Shaping a minibinder against a bacterial DUF433 protein

The target, a bacterial DUF433 domain-containing protein: MAPPIGVVHSDPDILGGTPVFVGTRVPVKSLFDYLEGGDTLDEFLTQFPSVKREQAVAGLELARDTVLARARHPSGAAGMVSASG

The starting binder, 94 residues long: MSKEEKKLAKELLKKLKNGKDYKKFIEIAKKEVDKYAKKISKKLLRILRGHIEFASDLLALIDSKSKKSIKDSLKELKIQAIIVYIFLEKIKAA

This is the structural model for those sequences.
Amino acid sequence: MAPPIGVVHSDPDILGGTPVFVGTRVPVKSLFDYLEGGDTLDEFLTQFPSVKREQAVAGLELARDTVLARARHPSGAAGMVSASG
Amino acid sequence: MSKEEKKLAKELLKKLKNGKDYKKFIEIAKKEVDKYAKKISKKLLRILRGHIEFASDLLALIDSKSKKSIKDSLKELKIQAIIVYIFLEKIKAA
Repeated sequence: MAPPIGVVHSDPDILGGTPVFVGTRVPVKSLFDYLEGGDTLDEFLTQFPSVKREQAVAGLELARDTVLARARHPSGAAGMVSASG
Repeated sequence: MSKEEKKLAKELLKKLKNGKDYKKFIEIAKKEVDKYAKKISKKLLRILRGHIEFASDLLALIDSKSKKSIKDSLKELKIQAIIVYIFLEKIKAA
């Protein structure tokens, strides 16, 4: 099915194609830098106020699902190659 | 933001009036981060460099883009410059 349009995307006209939260110019990686640094989601949202909480949570849910799907296919080299799933 | 952080933001914004000011600020910030890299945690260093990279990308896009997208990028660049400045001032004071 078509992915939710309001989470993340790349647009060559926004930050040279750097993946951002839709409707913002905030790089998706910045959310993860904050969390990896030991900061809260609330702190990230304070520093990047154009990102809505719902978008940040949806981004985390996408990452969670991707990691879980990857872990459920531990023996599959095809699971390591994104081209065919 | 704390009272001190609001004061730092006001000080910075007095100095940043045009694109040249932002470009110079970002160049200096990159050098300052490198100067203090050994004094701060690797996690803080990564966060700070992320803000600087974001600000640098915003400035590069502003230099090359149409009027339509410039206003939003300038607003975000201002926010990012303030954040970077506050981080650096705290590091210098530590």

The target site combines helical residues, including Y34, E43 and Q47, with loops carrying D13 to G16, G23 to P27, D39 and F48 to S50. All structures and binding effects here come from computation, not measurement. Each design is compared with its parent, the best binder so far. The starting binder has no reliable placement on the target, so its contacts are unknown.

The first design swaps two residues in the binder's third helix, R46M/L58M. Here the pair lowers predicted binding. The binder remains unplaced, leaving no contacts to explain why.

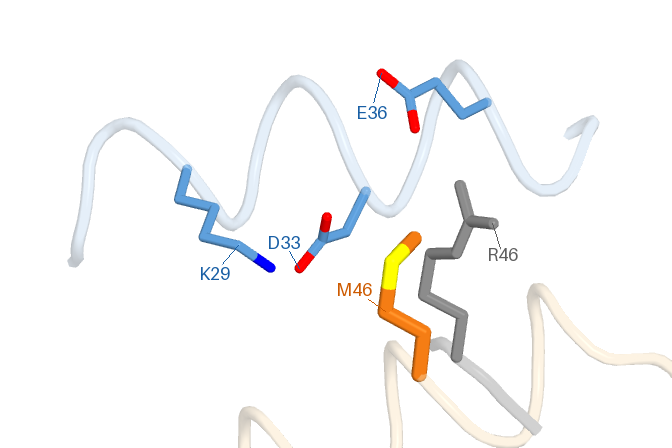
R46M near target K29, D33 and E36, with the old side chain gray, the new one orange and target residues blue. Only one of the repeated predictions is pictured each time, with dashes for its possible hydrogen bonds; the discussion ignores those that don't recur across predictions.

I47G/L61M removes one side chain from that helix and makes another more flexible. If these swaps are introduced, binding is expected to weaken. No clear pose emerges. Glycine can destabilize helices, but its share is unknown.

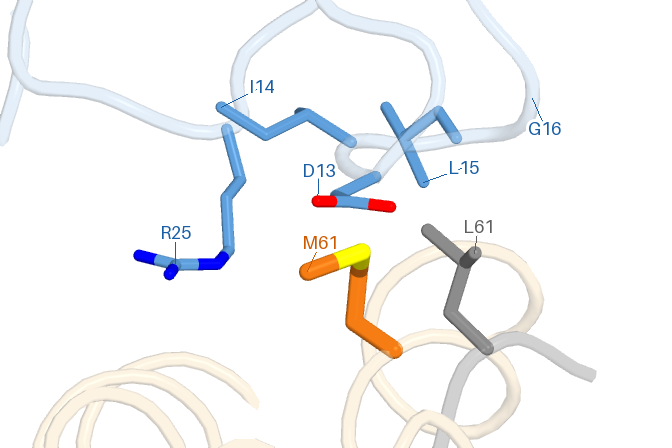
L61M near target D13 to G16 and R25.

H51R/Q80L puts a positive charge on the third helix and a hydrophobic group on the fourth. Carrying both, the binder is predicted to attach less firmly. Its position stays uncertain.

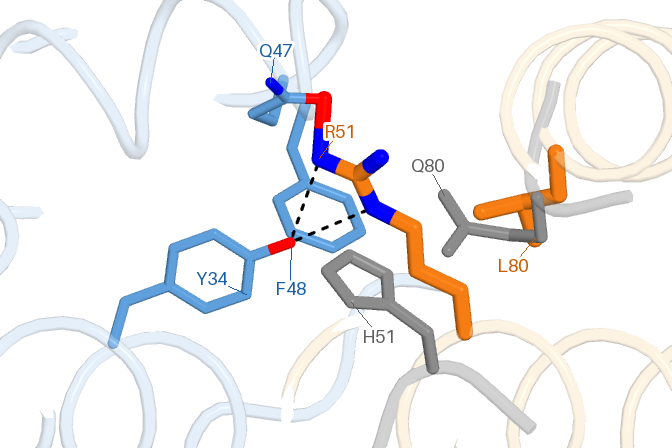
H51R/Q80L near target Y34, Q47 and F48.

E53S/F54I removes a charge and an aromatic ring from the third helix. Here's what this does: it lowers predicted affinity. Again there is no dependable interface to interpret.

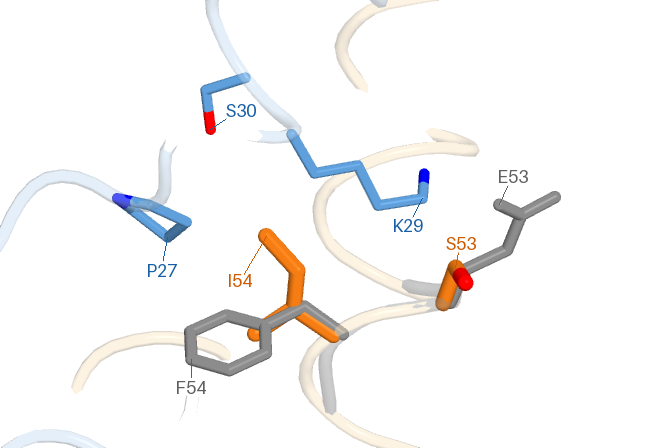
E53S/F54I near target P27, K29 and S30, with the old binder laid onto the new pose.

Next comes L58M alone. Here the swap lowers predicted binding. The pose is unresolved, but methionine at 58 appears unfavorable even without R46M.

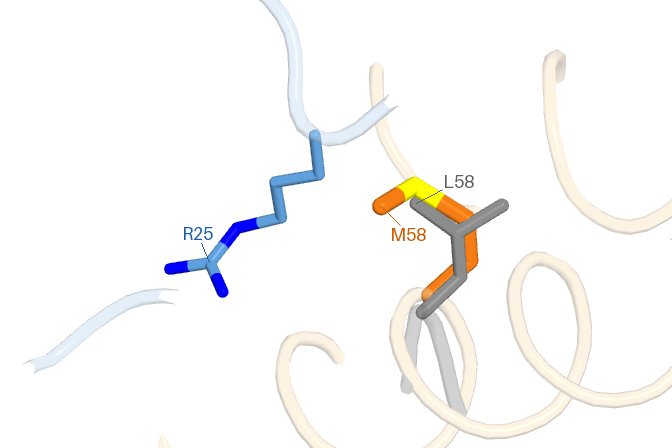
L58M near target R25, with the old binder laid onto the new pose.

G50R/I79Y enlarges a residue on each of the third and fourth helices. With these introduced, binding is expected to weaken. The binder still has no settled position, and the starting sequence remains the parent.

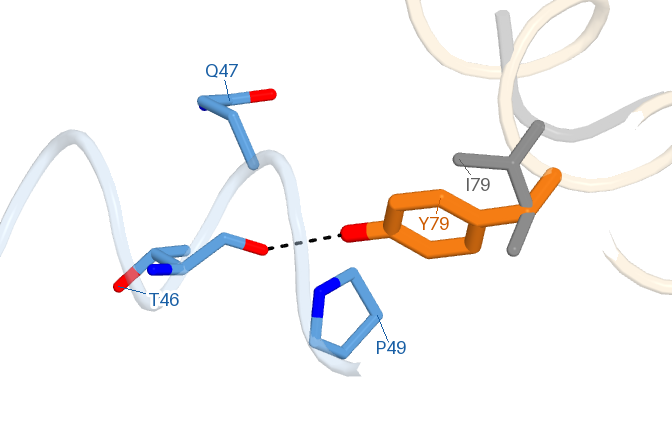
I79Y near target T46, Q47 and P49.

I47N makes a hydrophobic position in the third helix polar. Carrying it, the binder is predicted to attach more firmly, and this design becomes the parent. A credible pose appears, with N47 resting against target Y34 and hydrogen bonding to target D39. An amide can form that bond where isoleucine cannot, which may help locate the helix.

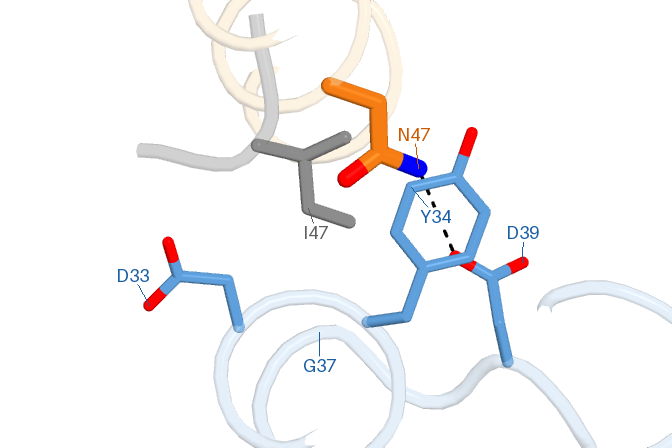
I47N near target D33, Y34, G37 and D39.

K68R/D72N alters two salt-bridging residues: binder K68, in a loop, pairs with target D11, and binder D72, in the fourth helix, with target R25. Together the swaps sharply lower predicted affinity. The pose becomes uncertain. Disturbing both bridges may be responsible, though neither swap is isolated.

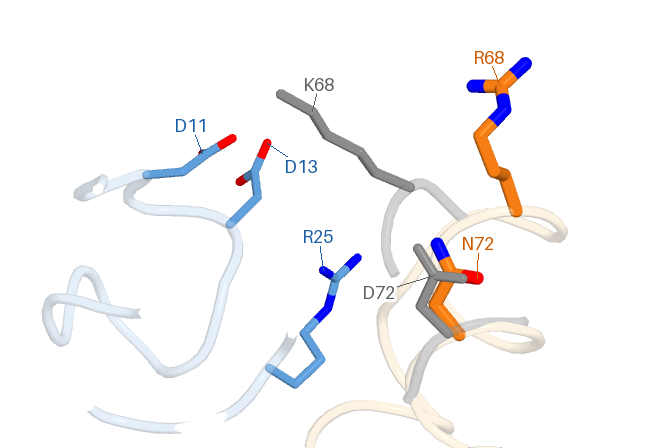
K68R/D72N near target D11, D13 and R25, with the variant laid onto the earlier design's pose.

D57F replaces a third-helix aspartate that only grazes target L15. Here the swap lowers predicted binding greatly. The binder loses its defined placement, which that faint original contact does not explain.

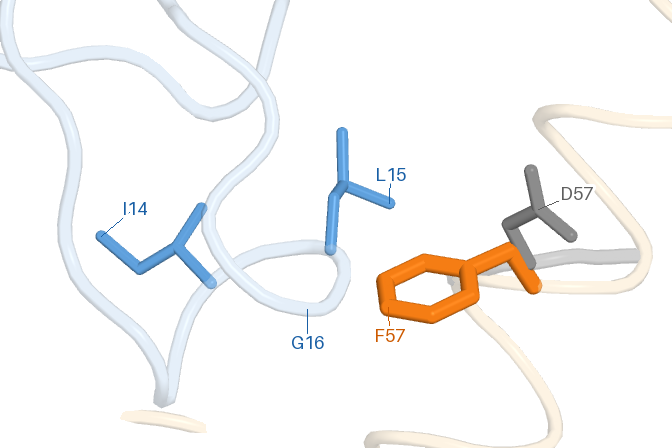
D57F near target I14, L15 and G16.

L61D/D72M changes a leucine that brushes target D13 and L15, along with the aspartate paired with target R25. If both are introduced, binding is expected to improve greatly, making this the new parent. D61 packs against target L15 and hydrogen bonds to its backbone, while M72 lies across target G23, T24 and R25. A carboxylate suits an exposed backbone NH, and methionine can follow a loop's contour. Either or both may drive the gain.

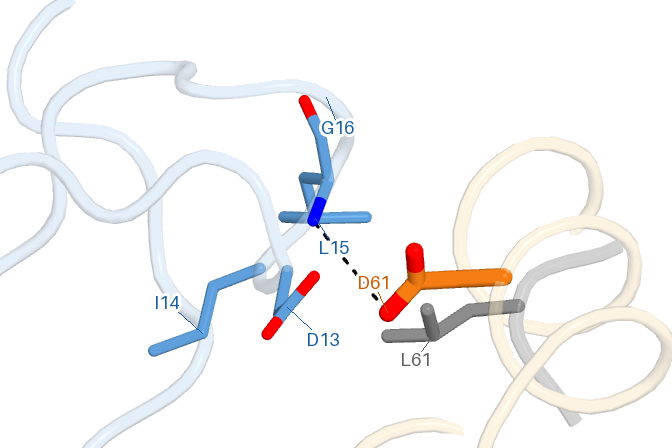
L61D near target D13 to G16.

D61S/M72A shortens those same two residues, which hold target L15 and G23 to R25. The resulting binder is predicted to attach less firmly. S61 hardly reaches L15, and A72 meets only R25. Binder S69 gains a hydrogen bond to R25, but binder Q80 loses one to the backbone of target Q47. The short side chains probably lack the necessary reach.

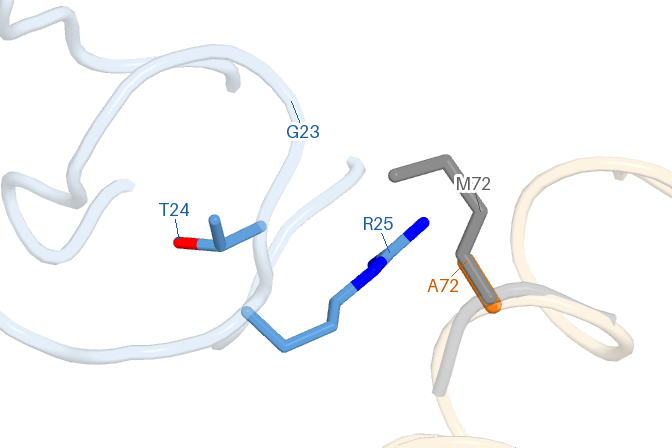
M72A near target G23, T24 and R25.

F87Q replaces a fourth-helix ring that rests on target Q47. Here's its effect: it lowers predicted affinity. Q87 hydrogen bonds to Q47, and binder E76 gains contact with target V26. A broad nonpolar face seems more useful here than a bond that water could also supply.

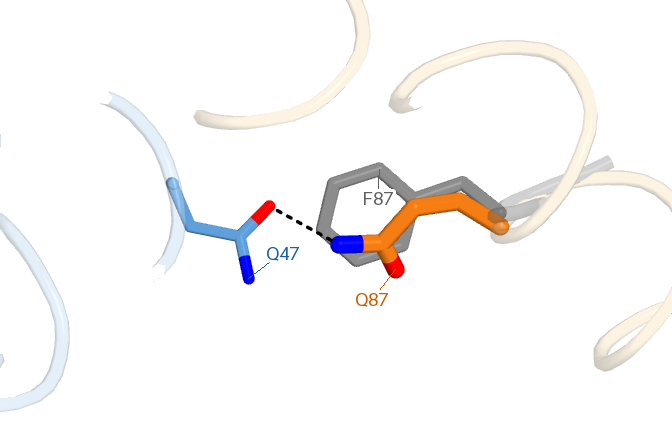
F87Q near target Q47.

E76N shortens and neutralizes a fourth-helix glutamate that lies against target R25 and hydrogen bonds to target S50. Here the swap sharply lowers predicted binding. N76 scarcely reaches either, and binder M72 leaves target G23 and T24, although binder D61 gains a salt bridge with R25. Glutamate's length and charge likely help it span the two loops.

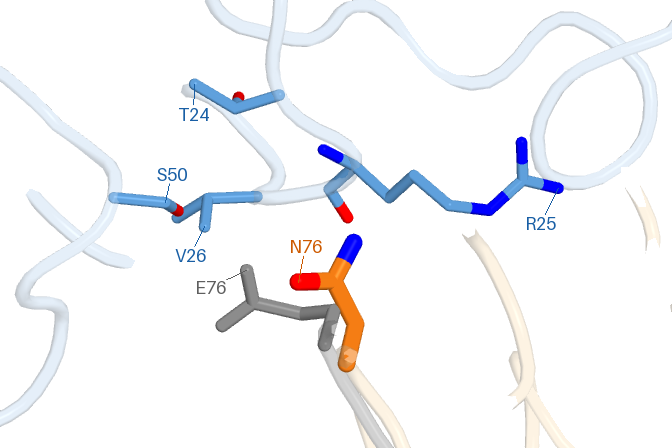
E76N near target T24, R25, V26 and S50.

M72Y puts a ring in place of the methionine covering target G23 to R25. If it is introduced, binding is expected to stay about the same, so the parent keeps M72. Y72 packs against R25 alone. Its broad face may compensate, suggesting that contact with G23 and T24 is dispensable.

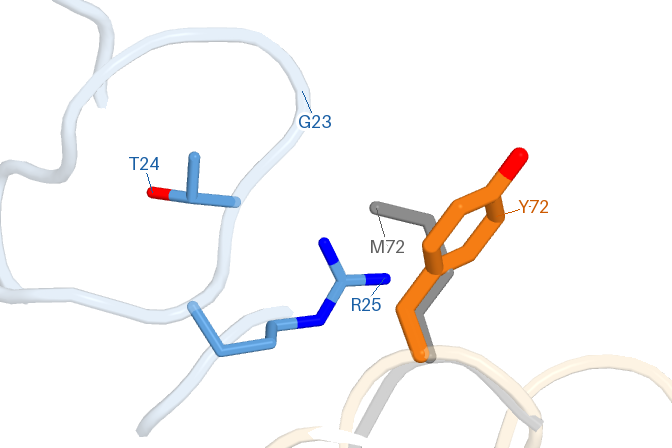
M72Y near target G23, T24 and R25.

N47R replaces the asparagine touching target Y34 and D39. Carrying it, the binder is predicted to attach far less firmly. Yet R47 keeps contact with Y34 and forms salt bridges with target D39 and E43. These contacts do not explain the loss, though the long, charged side chain may be costly to accommodate.

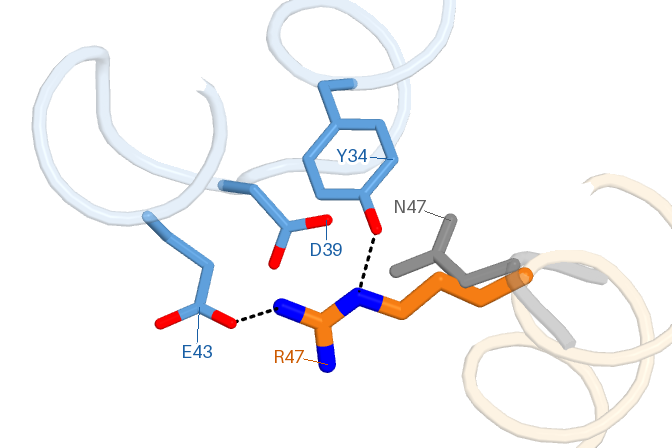
N47R near target Y34, D39 and E43.

H51Y/D57L changes a third-helix histidine that hydrogen bonds to target Y34 and nestles among Y34, Q47 and F48, plus the aspartate grazing target L15. Here's what the pair does: it greatly lowers predicted affinity. Y51 keeps the packing but hydrogen bonds to Q47 instead, L57 hardly touches L15, and binder K43 gains a salt bridge with target E43. Tyrosine may be too large, but the two swaps cannot be separated.

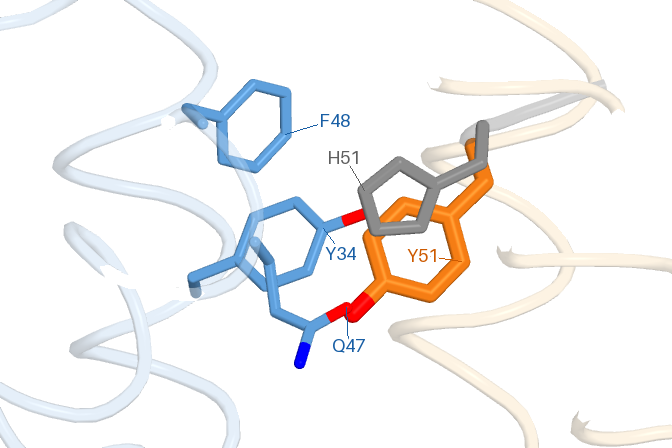
H51Y near target Y34, Q47 and F48.

I83R replaces a fourth-helix isoleucine lying against target Q47. Here the swap lowers predicted binding. R83 keeps that contact and adds a hydrogen bond to it. As at position 87, a nonpolar neighbor may suit Q47 better than a polar partner.

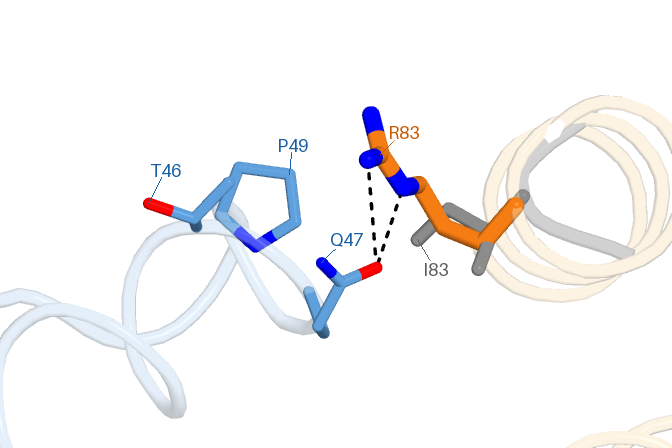
I83R near target T46, Q47 and P49.

D57F/S73D changes the aspartate grazing target L15 and a fourth-helix serine that hydrogen bonds to target R25. If both are introduced, binding is expected to improve, and they are kept. F57 packs against L15, and D73 forms a salt bridge with R25. Binder K43 pairs with target E43, while binder L58 leaves R25. The charge pair at 73 plausibly helps. D57F alone fared far worse in an earlier parent, so its value may depend on its neighbors, or S73D may outweigh its cost.

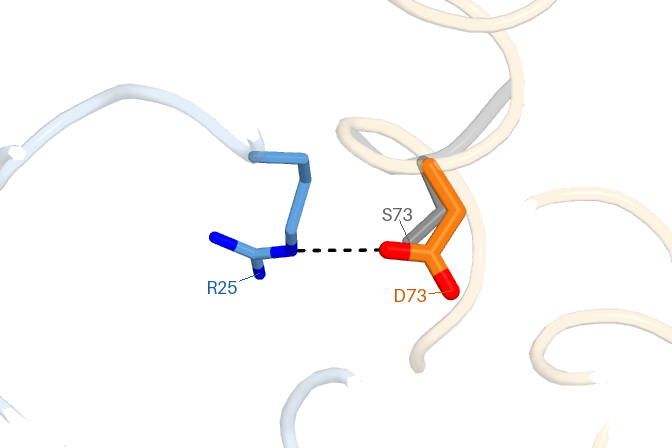
S73D near target R25.

This design, carrying I47N/D57F/L61D/D72M/S73D, is the best overall, with a confidently modelled interface and far better predicted binding than the start.

Its sequence: MSKEEKKLAKELLKKLKNGKDYKKFIEIAKKEVDKYAKKISKKLLRNLRGHIEFASFLLADIDSKSKKSIKMDLKELKIQAIIVYIFLEKIKAA

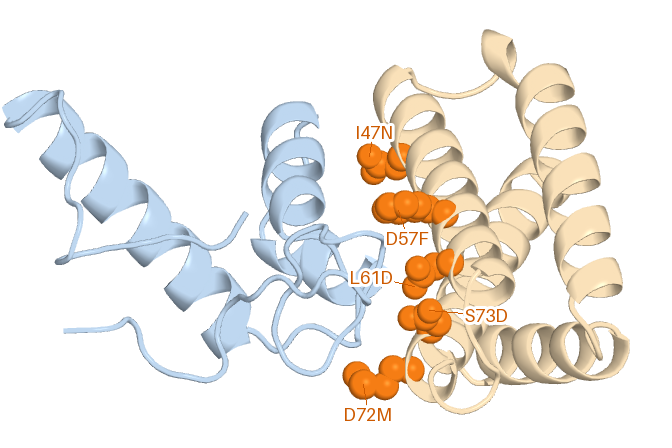
The final complex, with the target pale blue, the binder pale orange and side chains that differ from the start as orange spheres.

The predictions favor a binder that lays two helices across this site. On the third helix, they favor a compact amide at 47 beside target Y34 and D39, and aspartate at 61 to meet the backbone of target L15. Binder K43 pairs with target D39 and E43, H51 sits among target Y34, Q47 and F48, and F54 covers target R25 to P27 and F48, though none of these three is varied alone. Binder F57 covers L15, but is favored only in combination.

On the fourth helix, the predictions favor surrounding target R25 with a sizable uncharged residue at 72, methionine or tyrosine, an aspartate at 73, and a glutamate at 76 long enough to reach target S50. Binder I79 and Q80 rest on target P49 and F48, and positions 83 and 87 do best with nonpolar side chains near target Q47. The swaps to avoid are arginine at 47, asparagine at 76, shrinking 61 and 72 together, and trading nonpolar packing at 83 or 87 for a hydrogen bond.